# Substitutions in an antibody Fv modelled against ribosomal protein bS16

The target was bS16, a protein of the bacterial small ribosomal subunit. Its site spanned several strands, neighbouring loops and a helix, mixing charged and hydrophobic side chains.

Target sequence: MSVKIRLARRGKKNAPFYHIVVSDERQPRDSSFVELVGTYDVSSKEKRVVADKERIAYWLSKGAKPTETVSKLIKNI

Starting Fv: VH: QVQLQQSDAELVKPGASVKISCKASGYDFRTYFIHWVKQKPEQGLEWIGYIDPYLGEAKYNEKFKGKATLTADKSSSTAYMQLNSLTSEDSAVYFCKMQHREYWGQGTTLTVSS VL: DIVMTQSQKFMSTSLGNRVSVTCKASQNVYYGLAWFQQKPGQSPKTLIYSVSSRYSGVPDRFTGSGSGTDFTLTINNVQSEDLAEYFCQQSRSAPYTFGGGTKLEIK

Computed backbone of the complex, before any changes:
């Protein structure tokens, strides 16, 4: 069973805002995802990355593969 | 404490409109979509749609397009559902809930009666 | 639309027993499966999400299992407070449909 931790775009073109989501590789990007584990608000100075560390660790322990971008975002948390 | 507090029960006449509120507290209102669910007595649950409180954009179950209008007010951390052209088939308990979290509103009973 | 079927509308058991509530989807829903508990006169409470993950505060005697189209909520060591109706819901594809519910009675 292949799951990823990736960004899902929720912001407008000139105000990027992302959900950090766990998804099945077979699931379409515009469909429901497995779990919301954080947010990334590119324009925010105070809370640019908000992440649920416990849930991310759980999914990593189950073999979830974060994208390169997500790996960089959660590294400094 | 995370909480979704819905407006009080409504008794209305056929043909009217009603606006049900769902006030969020204890978290950043913009983080999670708010879903709306209908439950009629002795029947199951129906998904109505959700509102993205960050963008103000909604997605609807096709069955409820034209019946329901979903909105959000970021300044008051409140999601709203307006139901139009009410009939007895709209009598139900309506719930709001957070996407991907365990929190549900307490429900709002709508009674449409002449 | 994905149809969610809970074939047992009523189940009866005794305290301490193990019961299994089943839910069948008309097509593969992958991880997009949740279980809810609704006690009489109350709003639903989410028990299980992503097939088998429990929310904080949900007793570990509640377990979710299954894959593809066939899913099970198992209640071990049934307690009197488990008197409720149990619903499944799929979140794979909108509209996000619910099962018809299973009412659990405790003798």
């Amino acid at each position: 069973m292949s799951v990823k931790i990736r960004l899902a775009r929720r912001g407008k073109k000139n105000a990027p805002f992302y959900h950090i989501v766990v998804s099945d590789e077979r699931q379409p990007r515009d469909s429901s995802f497995v779990e919301l584990v954080g947010t990334y608000d590119v324009s925010s100075k105070e809370k640019r990355v908000v992440a649920d560390k416990e849930r991310i660790a759980y999914w990593l322990s189950k073999g979830a593969k974060p994208t390169e971008t997500v790996s960089k975002l959660i590294k400094n948390i | 404490q995370v909480q979704l507090q819905q407006s009080d029960a409504e008794l209305v006449k056929p043909g009217a409109s009603v606006k049900i509120s769902c006030k969020a507290s204890g978290y950043d209102f913009r983080t999670y979509f708010i879903h709306w669910v209908k439950q009629k007595p002795e029947q199951g649950l129906e998904w109505i749609g959700y509102i993205d409180p960050y963008l103000g954009e909604a997605k609807y179950n096709e069955k409820f397009k034209g019946k329901a209008t979903l909105t959000a007010d970021k300044s008051s951390s409140t999601a709203y559902m307006q139901l139009n052209s009410l009939t007895s088939e709209d009598s139900a308990v309506y719930f709001c809930k957070m996407q991907h979290r365990e929190y549900w509103g307490q429900g709002t009973t709508l009674t449409v009666s002449s | 639309d994905i149809v969610m079927t809970q074939s047992q509308k009523f189940m009866s058991t005794s305290l301490g027993n193990r019961v299994s509530v089943t839910c069948k989807a008309s097509q593969n829903v992958y991880y997009g499966l949740a279980w809810f508990q609704q006690k009489p006169g109350q709003s639903p409470k989410t028990l299980i999400y992503s097939v088998s993950s429990r929310y904080s505060g949900v007793p570990d005697r509640f377990t979710g299992s299954g894959s593809g189209t066939d899913f099970t909520l198992t209640i071990n060591n049934v307690q009197s407070e488990d008197l409720a109706e149990y619903f499944c819901q799929q979140s794979r594809s909108a509209p996000y449909t619910f099962g018809g519910g299973t009412k659990l009675e405790i003798k």

All structures and binding effects described here were inferred by computation, not observed. Residues are numbered sequentially along each chain, without an antibody numbering scheme. Each trial modified the best design so far, the incumbent, and was compared with it.

Trial 1. Heavy-chain F33W enlarged a CDR-H1 ring that lay against target R10 and H19. It was predicted to diminish binding and was dropped. The variant could not be placed reliably on the target; the space there may have been too tight for an indole.

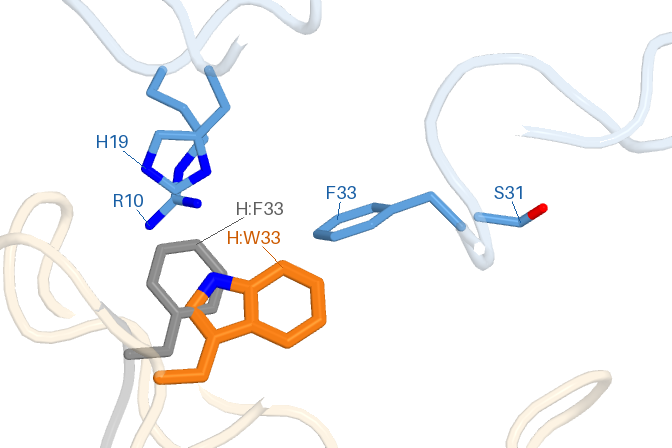
Heavy-chain F33W near target R10, H19 and F33, with the old side chain gray, the new one orange and target residues blue. Dashes in these pictures mark polar contacts in a single prediction; the description keeps to bonds found in a majority of the models.

Trial 2. Light-chain Y31D replaced a CDR-L1 tyrosine touching target M1, V3, V34 and W59, while light-chain Y96P replaced a CDR-L3 tyrosine resting on target S32. Predicted binding diminished, and neither was kept. No dependable complex emerged. Aspartate would suit that hydrophobic patch poorly, but proline could also have disturbed its loop.

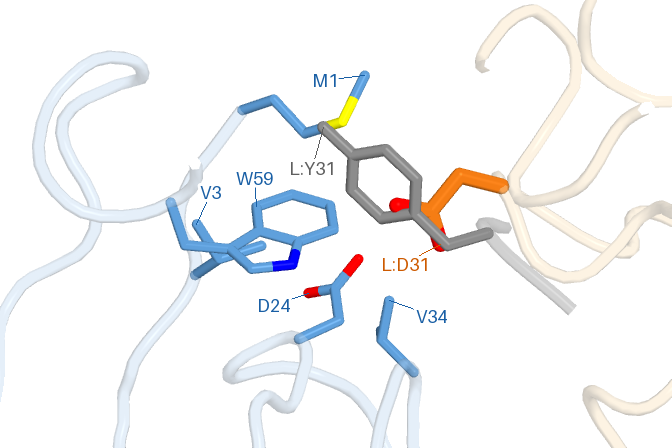
Light-chain Y31D, laid onto the earlier design's pose, near target M1, V3, V34 and W59.

Trial 3. Heavy-chain L55F altered a CDR-H2 leucine that met target R10, G11 and K12. This was predicted to diminish binding, so leucine stayed. The binding mode became uncertain, perhaps because a rigid ring crowded the target loop.

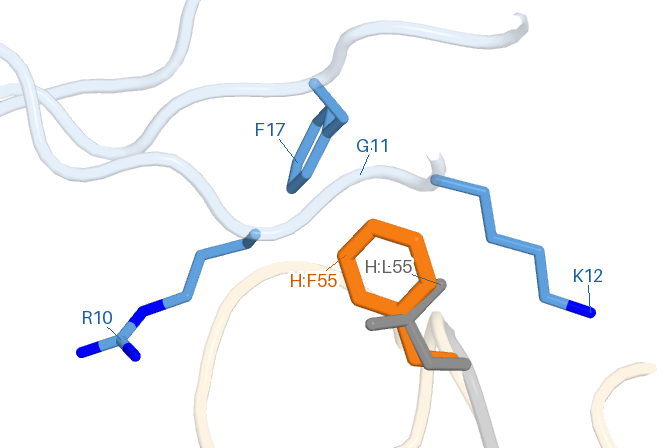
Heavy-chain L55F, laid onto the earlier design's pose, beside target R10, G11 and K12.

Trial 4. Heavy-chain H100N replaced a CDR-H3 histidine touching target F33 and L36. It came with light-chain S52D, at a CDR-L2 position without stable contact. The pair was predicted to leave binding about unchanged and was not adopted. The asparagine met target E35 and hydrogen-bonded to the L36 backbone, and the aspartate bonded to target Y58. Heavy-chain T31 lost its backbone hydrogen bond to target H19, so gains and losses may have cancelled.

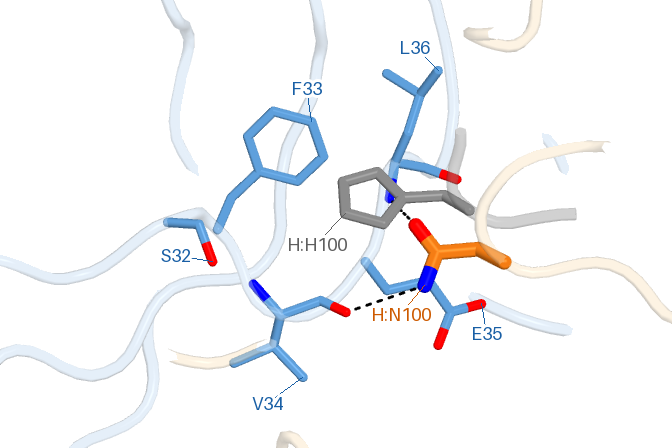
Heavy-chain H100N near target F33, E35 and L36.

Trial 5. Heavy-chain Y32V removed a CDR-H1 ring that leaned on target L36. Binding was predicted to diminish, and the incumbent stood. With no trustworthy model of the complex, the cause was unclear; valine's branching next to the backbone may have suited the loop poorly.

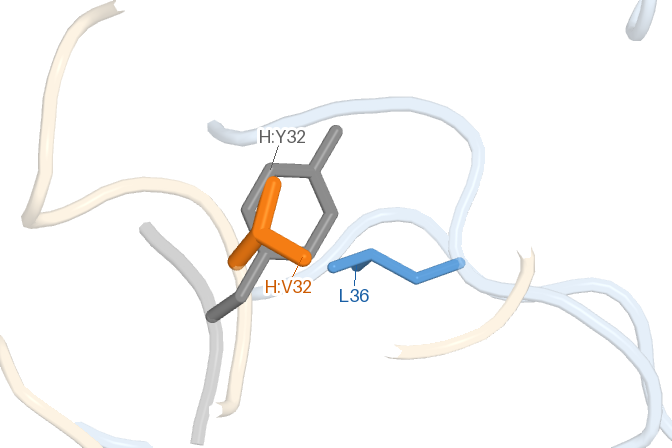
Heavy-chain Y32V beside target L36.

Trial 6. Heavy-chain T31R changed a CDR-H1 residue whose backbone hydrogen-bonded to target H19, and heavy-chain L55V shortened the leucine beside target R10, G11 and K12. Together they were predicted to boost binding, and both were carried forward. The arginine kept the backbone bond, extended across target F17, T39 and V50, and hydrogen-bonded to T39 and the K47 backbone. The valine touched only target G11. Arginine's reach plausibly drove the gain, although it was not tested alone.

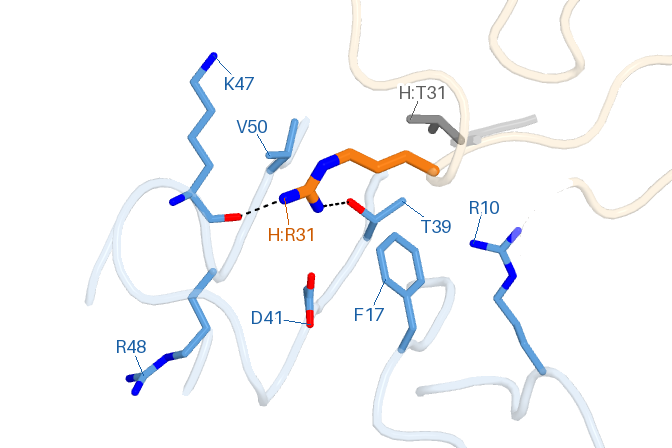
Heavy-chain T31R among target F17, T39, K47 and V50.

Trial 7. Heavy-chain I34M changed a CDR-H1 residue with no lasting target contact, alongside light-chain S52D, where serine grazed target Y58. The combination boosted predicted binding and became the incumbent. The aspartate again hydrogen-bonded to target Y58, a good donor for a carboxylate, while the methionine stayed out of contact. That bond may have helped, but it had also formed in trial 4 without a net gain.

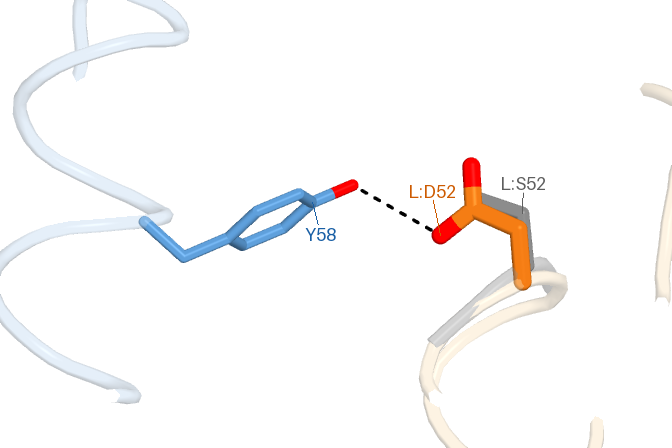
Light-chain S52D next to target Y58.

Trial 8. Heavy-chain Y54R replaced a CDR-H2 tyrosine that covered target G11 and F17 and hydrogen-bonded to the A15 backbone. The substitution was predicted to diminish binding and was set aside. The arginine retained target F17 and formed a salt bridge with D41, but heavy-chain R30 lost its own bridge to that aspartate. Target R10 also lost its bonds to heavy-chain D52 and the heavy-chain R31 backbone. The new ion pair apparently displaced more than it added.

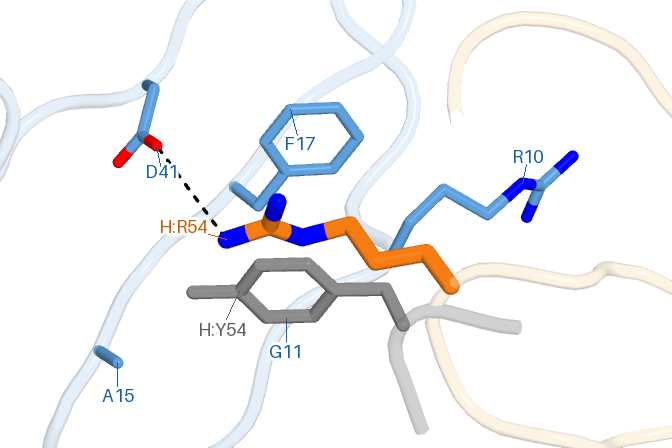
Heavy-chain Y54R near target R10, F17 and D41.

Trial 9. Heavy-chain Y54R, removing the same tyrosine contacts, was combined with heavy-chain Y50H, at a CDR-H2 position without steady contact, and light-chain R92M in CDR-L3, where arginine touched target Q27 and bonded to S32 through backbone. The set was predicted to boost binding, and all were retained. Heavy-chain R54 showed the same gains and losses as before, and the histidine made no stable contact. The methionine lay along target Q27 and P28 and added a backbone-to-backbone bond with S32, while light-chain Y30 bonded to the target R26 backbone. Since Y54R alone had been unfavorable, its companions probably supplied the benefit, perhaps through methionine's uncharged fit against this loop.

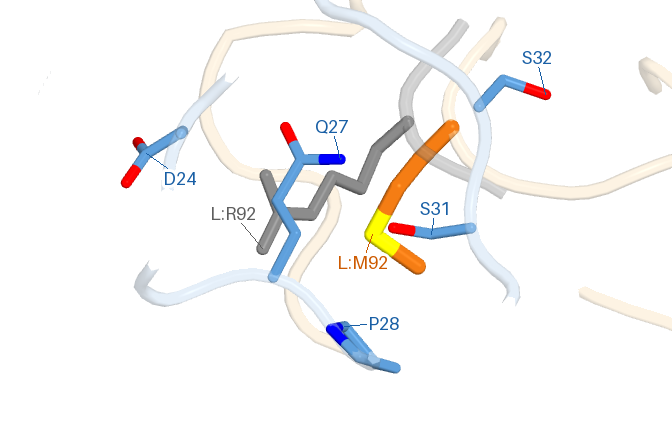
Light-chain R92M beside target Q27, P28 and S32.

Trial 10. Heavy-chain H100P replaced the histidine, which now touched target L36 and hydrogen-bonded to its backbone. A boost in binding was predicted, and proline joined the incumbent. It kept the nonpolar contact without the bond. Heavy-chain F33 gained contact with target F33, and heavy-chain D52 recovered its salt bridge to target R10. Proline may have steadied CDR-H3 while offering a suitably hydrophobic surface.

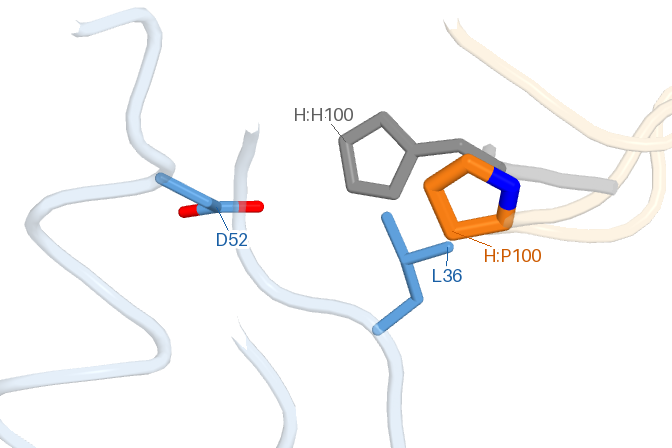
Heavy-chain H100P beside target L36.

Trial 11. Heavy-chain Y32H changed the tyrosine now contacting target L36 and T39, and light-chain S50L replaced a CDR-L2 serine hydrogen-bonded to target E35. The pair was predicted to diminish binding sharply and was discarded. No credible binding arrangement was found. Leucine could not satisfy the glutamate as a hydroxyl had, though the histidine may have shared the blame.

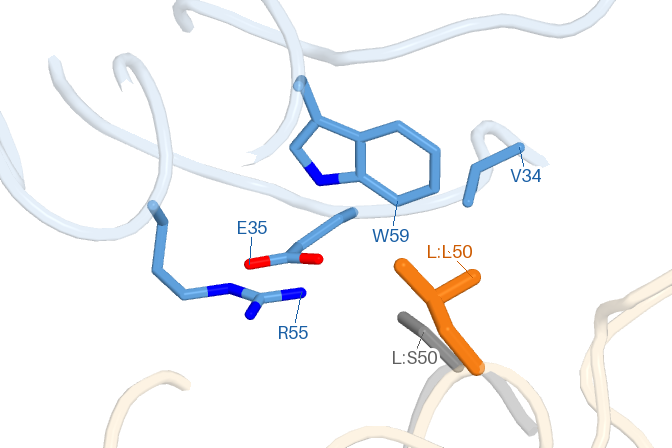
Light-chain S50L, laid onto the earlier design's pose, near target E35, R55 and W59.

Trial 12. Light-chain Y30V replaced a CDR-L1 tyrosine that lay over target R26 and Q27 and hydrogen-bonded to the R26 backbone. Predicted binding diminished greatly, so tyrosine remained. The valine reached only target D24, and light-chain M92 lost target P28, S31 and its backbone-to-backbone bond with S32. A new salt bridge from light-chain D52 to target K62 did not compensate. The tyrosine probably both held this target loop and supported the methionine beside it.

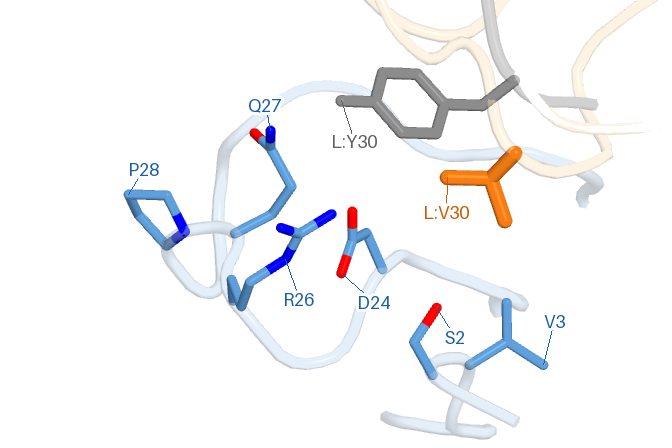
Light-chain Y30V near target D24, R26, Q27 and P28.

Trial 13. Heavy-chain Y32G removed the side chain that met target L36 and T39. This was predicted to boost binding and was carried forward. Glycine only brushed target H19 and L36, and heavy-chain R31 lost target F17 and K47, although light-chain Y31 gained target V3. These contacts did not explain the result. Glycine may have allowed a backbone shape less accessible to tyrosine, valine or histidine.

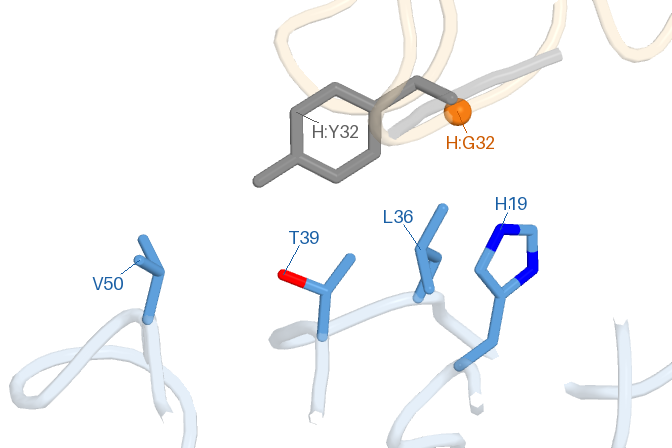
Heavy-chain Y32G near target H19, L36 and T39.

Trial 14. Heavy-chain R30T, at a CDR-H1 position skimming target F17, accompanied light-chain Y30V, which removed the tyrosine on target R26 and Q27. They were predicted to diminish binding strongly, and neither was kept. Threonine stayed peripheral and valine again met only target D24. Light-chain M92 lost target P28, and heavy-chain R31 lost its bond to target H19. Given trial 12, the valine was the likely main cause.

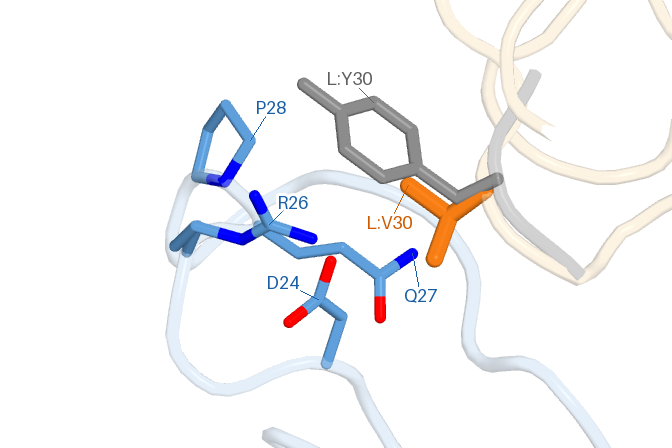
Light-chain Y30V beside target D24, R26 and Q27.

Trial 15. Heavy-chain D52Y replaced the CDR-H2 aspartate paired with target R10. With it came light-chain Y30V, at the target R26 and Q27 contact, and light-chain G32A, at a CDR-L1 position lacking stable contact. The incumbent stayed, as this set was predicted to diminish binding severely. The new tyrosine touched target R10, F17 and H19, but R10 lost its salt bridges, including one to heavy-chain E57. Valine met target D24, and alanine grazed target F33 and V34. Both chains had probably lost an anchor.

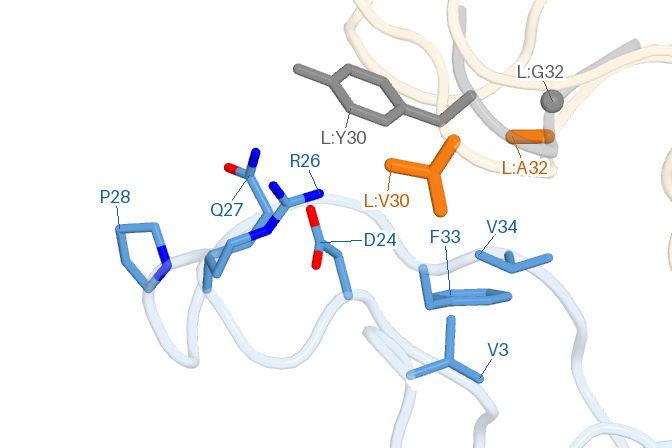
Light-chain Y30V and G32A near target D24, R26, Q27, F33 and V34.

Trial 16. Heavy-chain R30F changed the arginine skimming target F17. Light-chain Y49R replaced a framework tyrosine touching target E35 and hydrogen-bonded to R55, and light-chain S53W replaced a CDR-L2 serine also bonded to target R55. Predicted binding diminished, and all were dropped. Phenylalanine added little, while tryptophan spread over target E54, R55 and Y58. The new arginine paired with target E35 but sat close to R55, and light-chain S50 lost its bond to E35. Repulsion and lost hydrogen bonds may have outweighed the added packing.

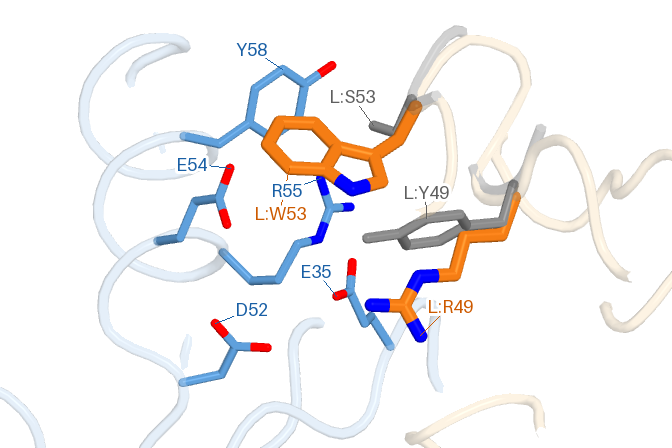
Light-chain Y49R and S53W near target E35, E54, R55 and Y58.

Trial 17. Heavy-chain D52Y, removing the partner of target R10, was paired with light-chain G32A, where glycine had no steady contact. Binding was predicted to diminish steeply, leaving the incumbent in place. Tyrosine again lay against target R10, F17 and H19, heavy-chain E57 lost its bridge, and alanine just reached target V34. Ring packing seemed a poor replacement for charge pairing, though a cost from alanine could not be excluded.

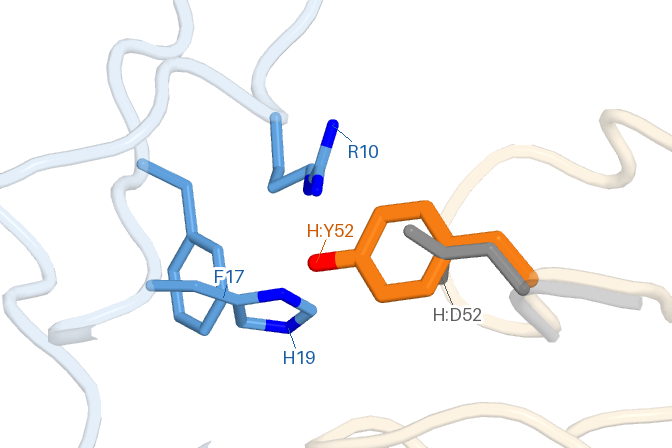
Heavy-chain D52Y among target R10, F17 and H19.

Trial 18. Heavy-chain D52Y and light-chain Y30V together replaced the residues holding target R10 and target R26 and Q27, respectively. This too was predicted to diminish binding greatly and was not adopted. The new side chains made the same contacts as before, target R10 lost its salt bridges, and light-chain M92 lost target P28. The valine alone could account for a large drop, so the cost of D52Y was never isolated.

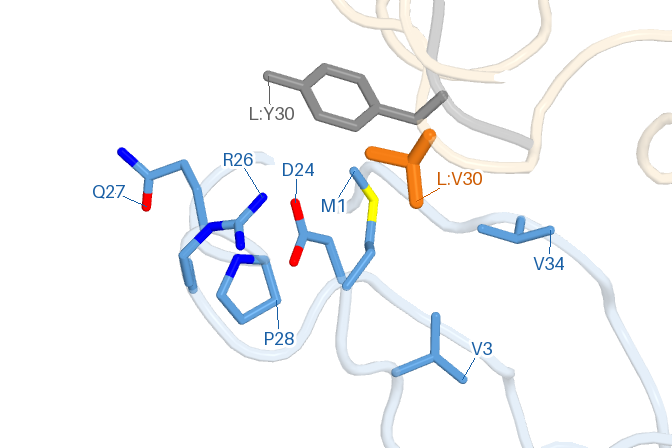
Light-chain Y30V near target D24, R26, Q27 and P28.

The best design overall came from trial 13. It carried heavy-chain T31R, Y32G, I34M, Y50H, Y54R, L55V and H100P, with light-chain S52D and R92M. It was predicted to bind far better than the starting Fv, through a confidently modelled interface.

Final Fv: VH: QVQLQQSDAELVKPGASVKISCKASGYDFRRGFMHWVKQKPEQGLEWIGHIDPRVGEAKYNEKFKGKATLTADKSSSTAYMQLNSLTSEDSAVYFCKMQPREYWGQGTTLTVSS VL: DIVMTQSQKFMSTSLGNRVSVTCKASQNVYYGLAWFQQKPGQSPKTLIYSVDSRYSGVPDRFTGSGSGTDFTLTINNVQSEDLAEYFCQQSMSAPYTFGGGTKLEIK

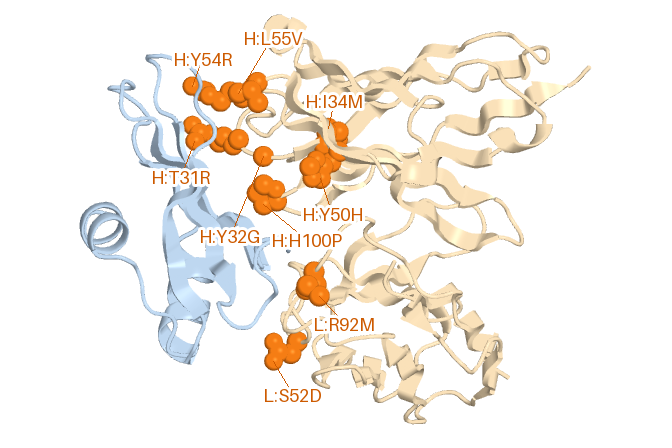
The whole final complex, with the target pale blue, the binder pale orange and side chains that differ from the start as orange spheres.

On the heavy chain, the predictions favored acidic D52 and E57 around target R10, with phenylalanine at 33 against target R10, H19 and F33. The preferred CDR-H1 had a long arginine at 31 reaching target T39 and V50, followed by glycine, and proline at 100 suited target L36. Heavy-chain R54 paired with target D41 but was unfavorable when introduced alone.

On the light chain, they favored tyrosine at 30 and methionine at 92 along target R26 to P28, and an aromatic at 31 over target V3, V34 and W59. Light-chain Y49, S50, D52 and S53 supplied hydrogen bonds to target E35, R55 and Y58, and Y96 bonded to target S32.

The predictions argued most clearly against valine at light-chain 30, and also against larger rings at heavy-chain 33 and 55 or valine at heavy-chain 32. On evidence from combined substitutions only, they discouraged removing the acid beside target R10, placing a charge on the target V34 and W59 patch, burying target E35 under leucine, or setting a positive charge next to target R55.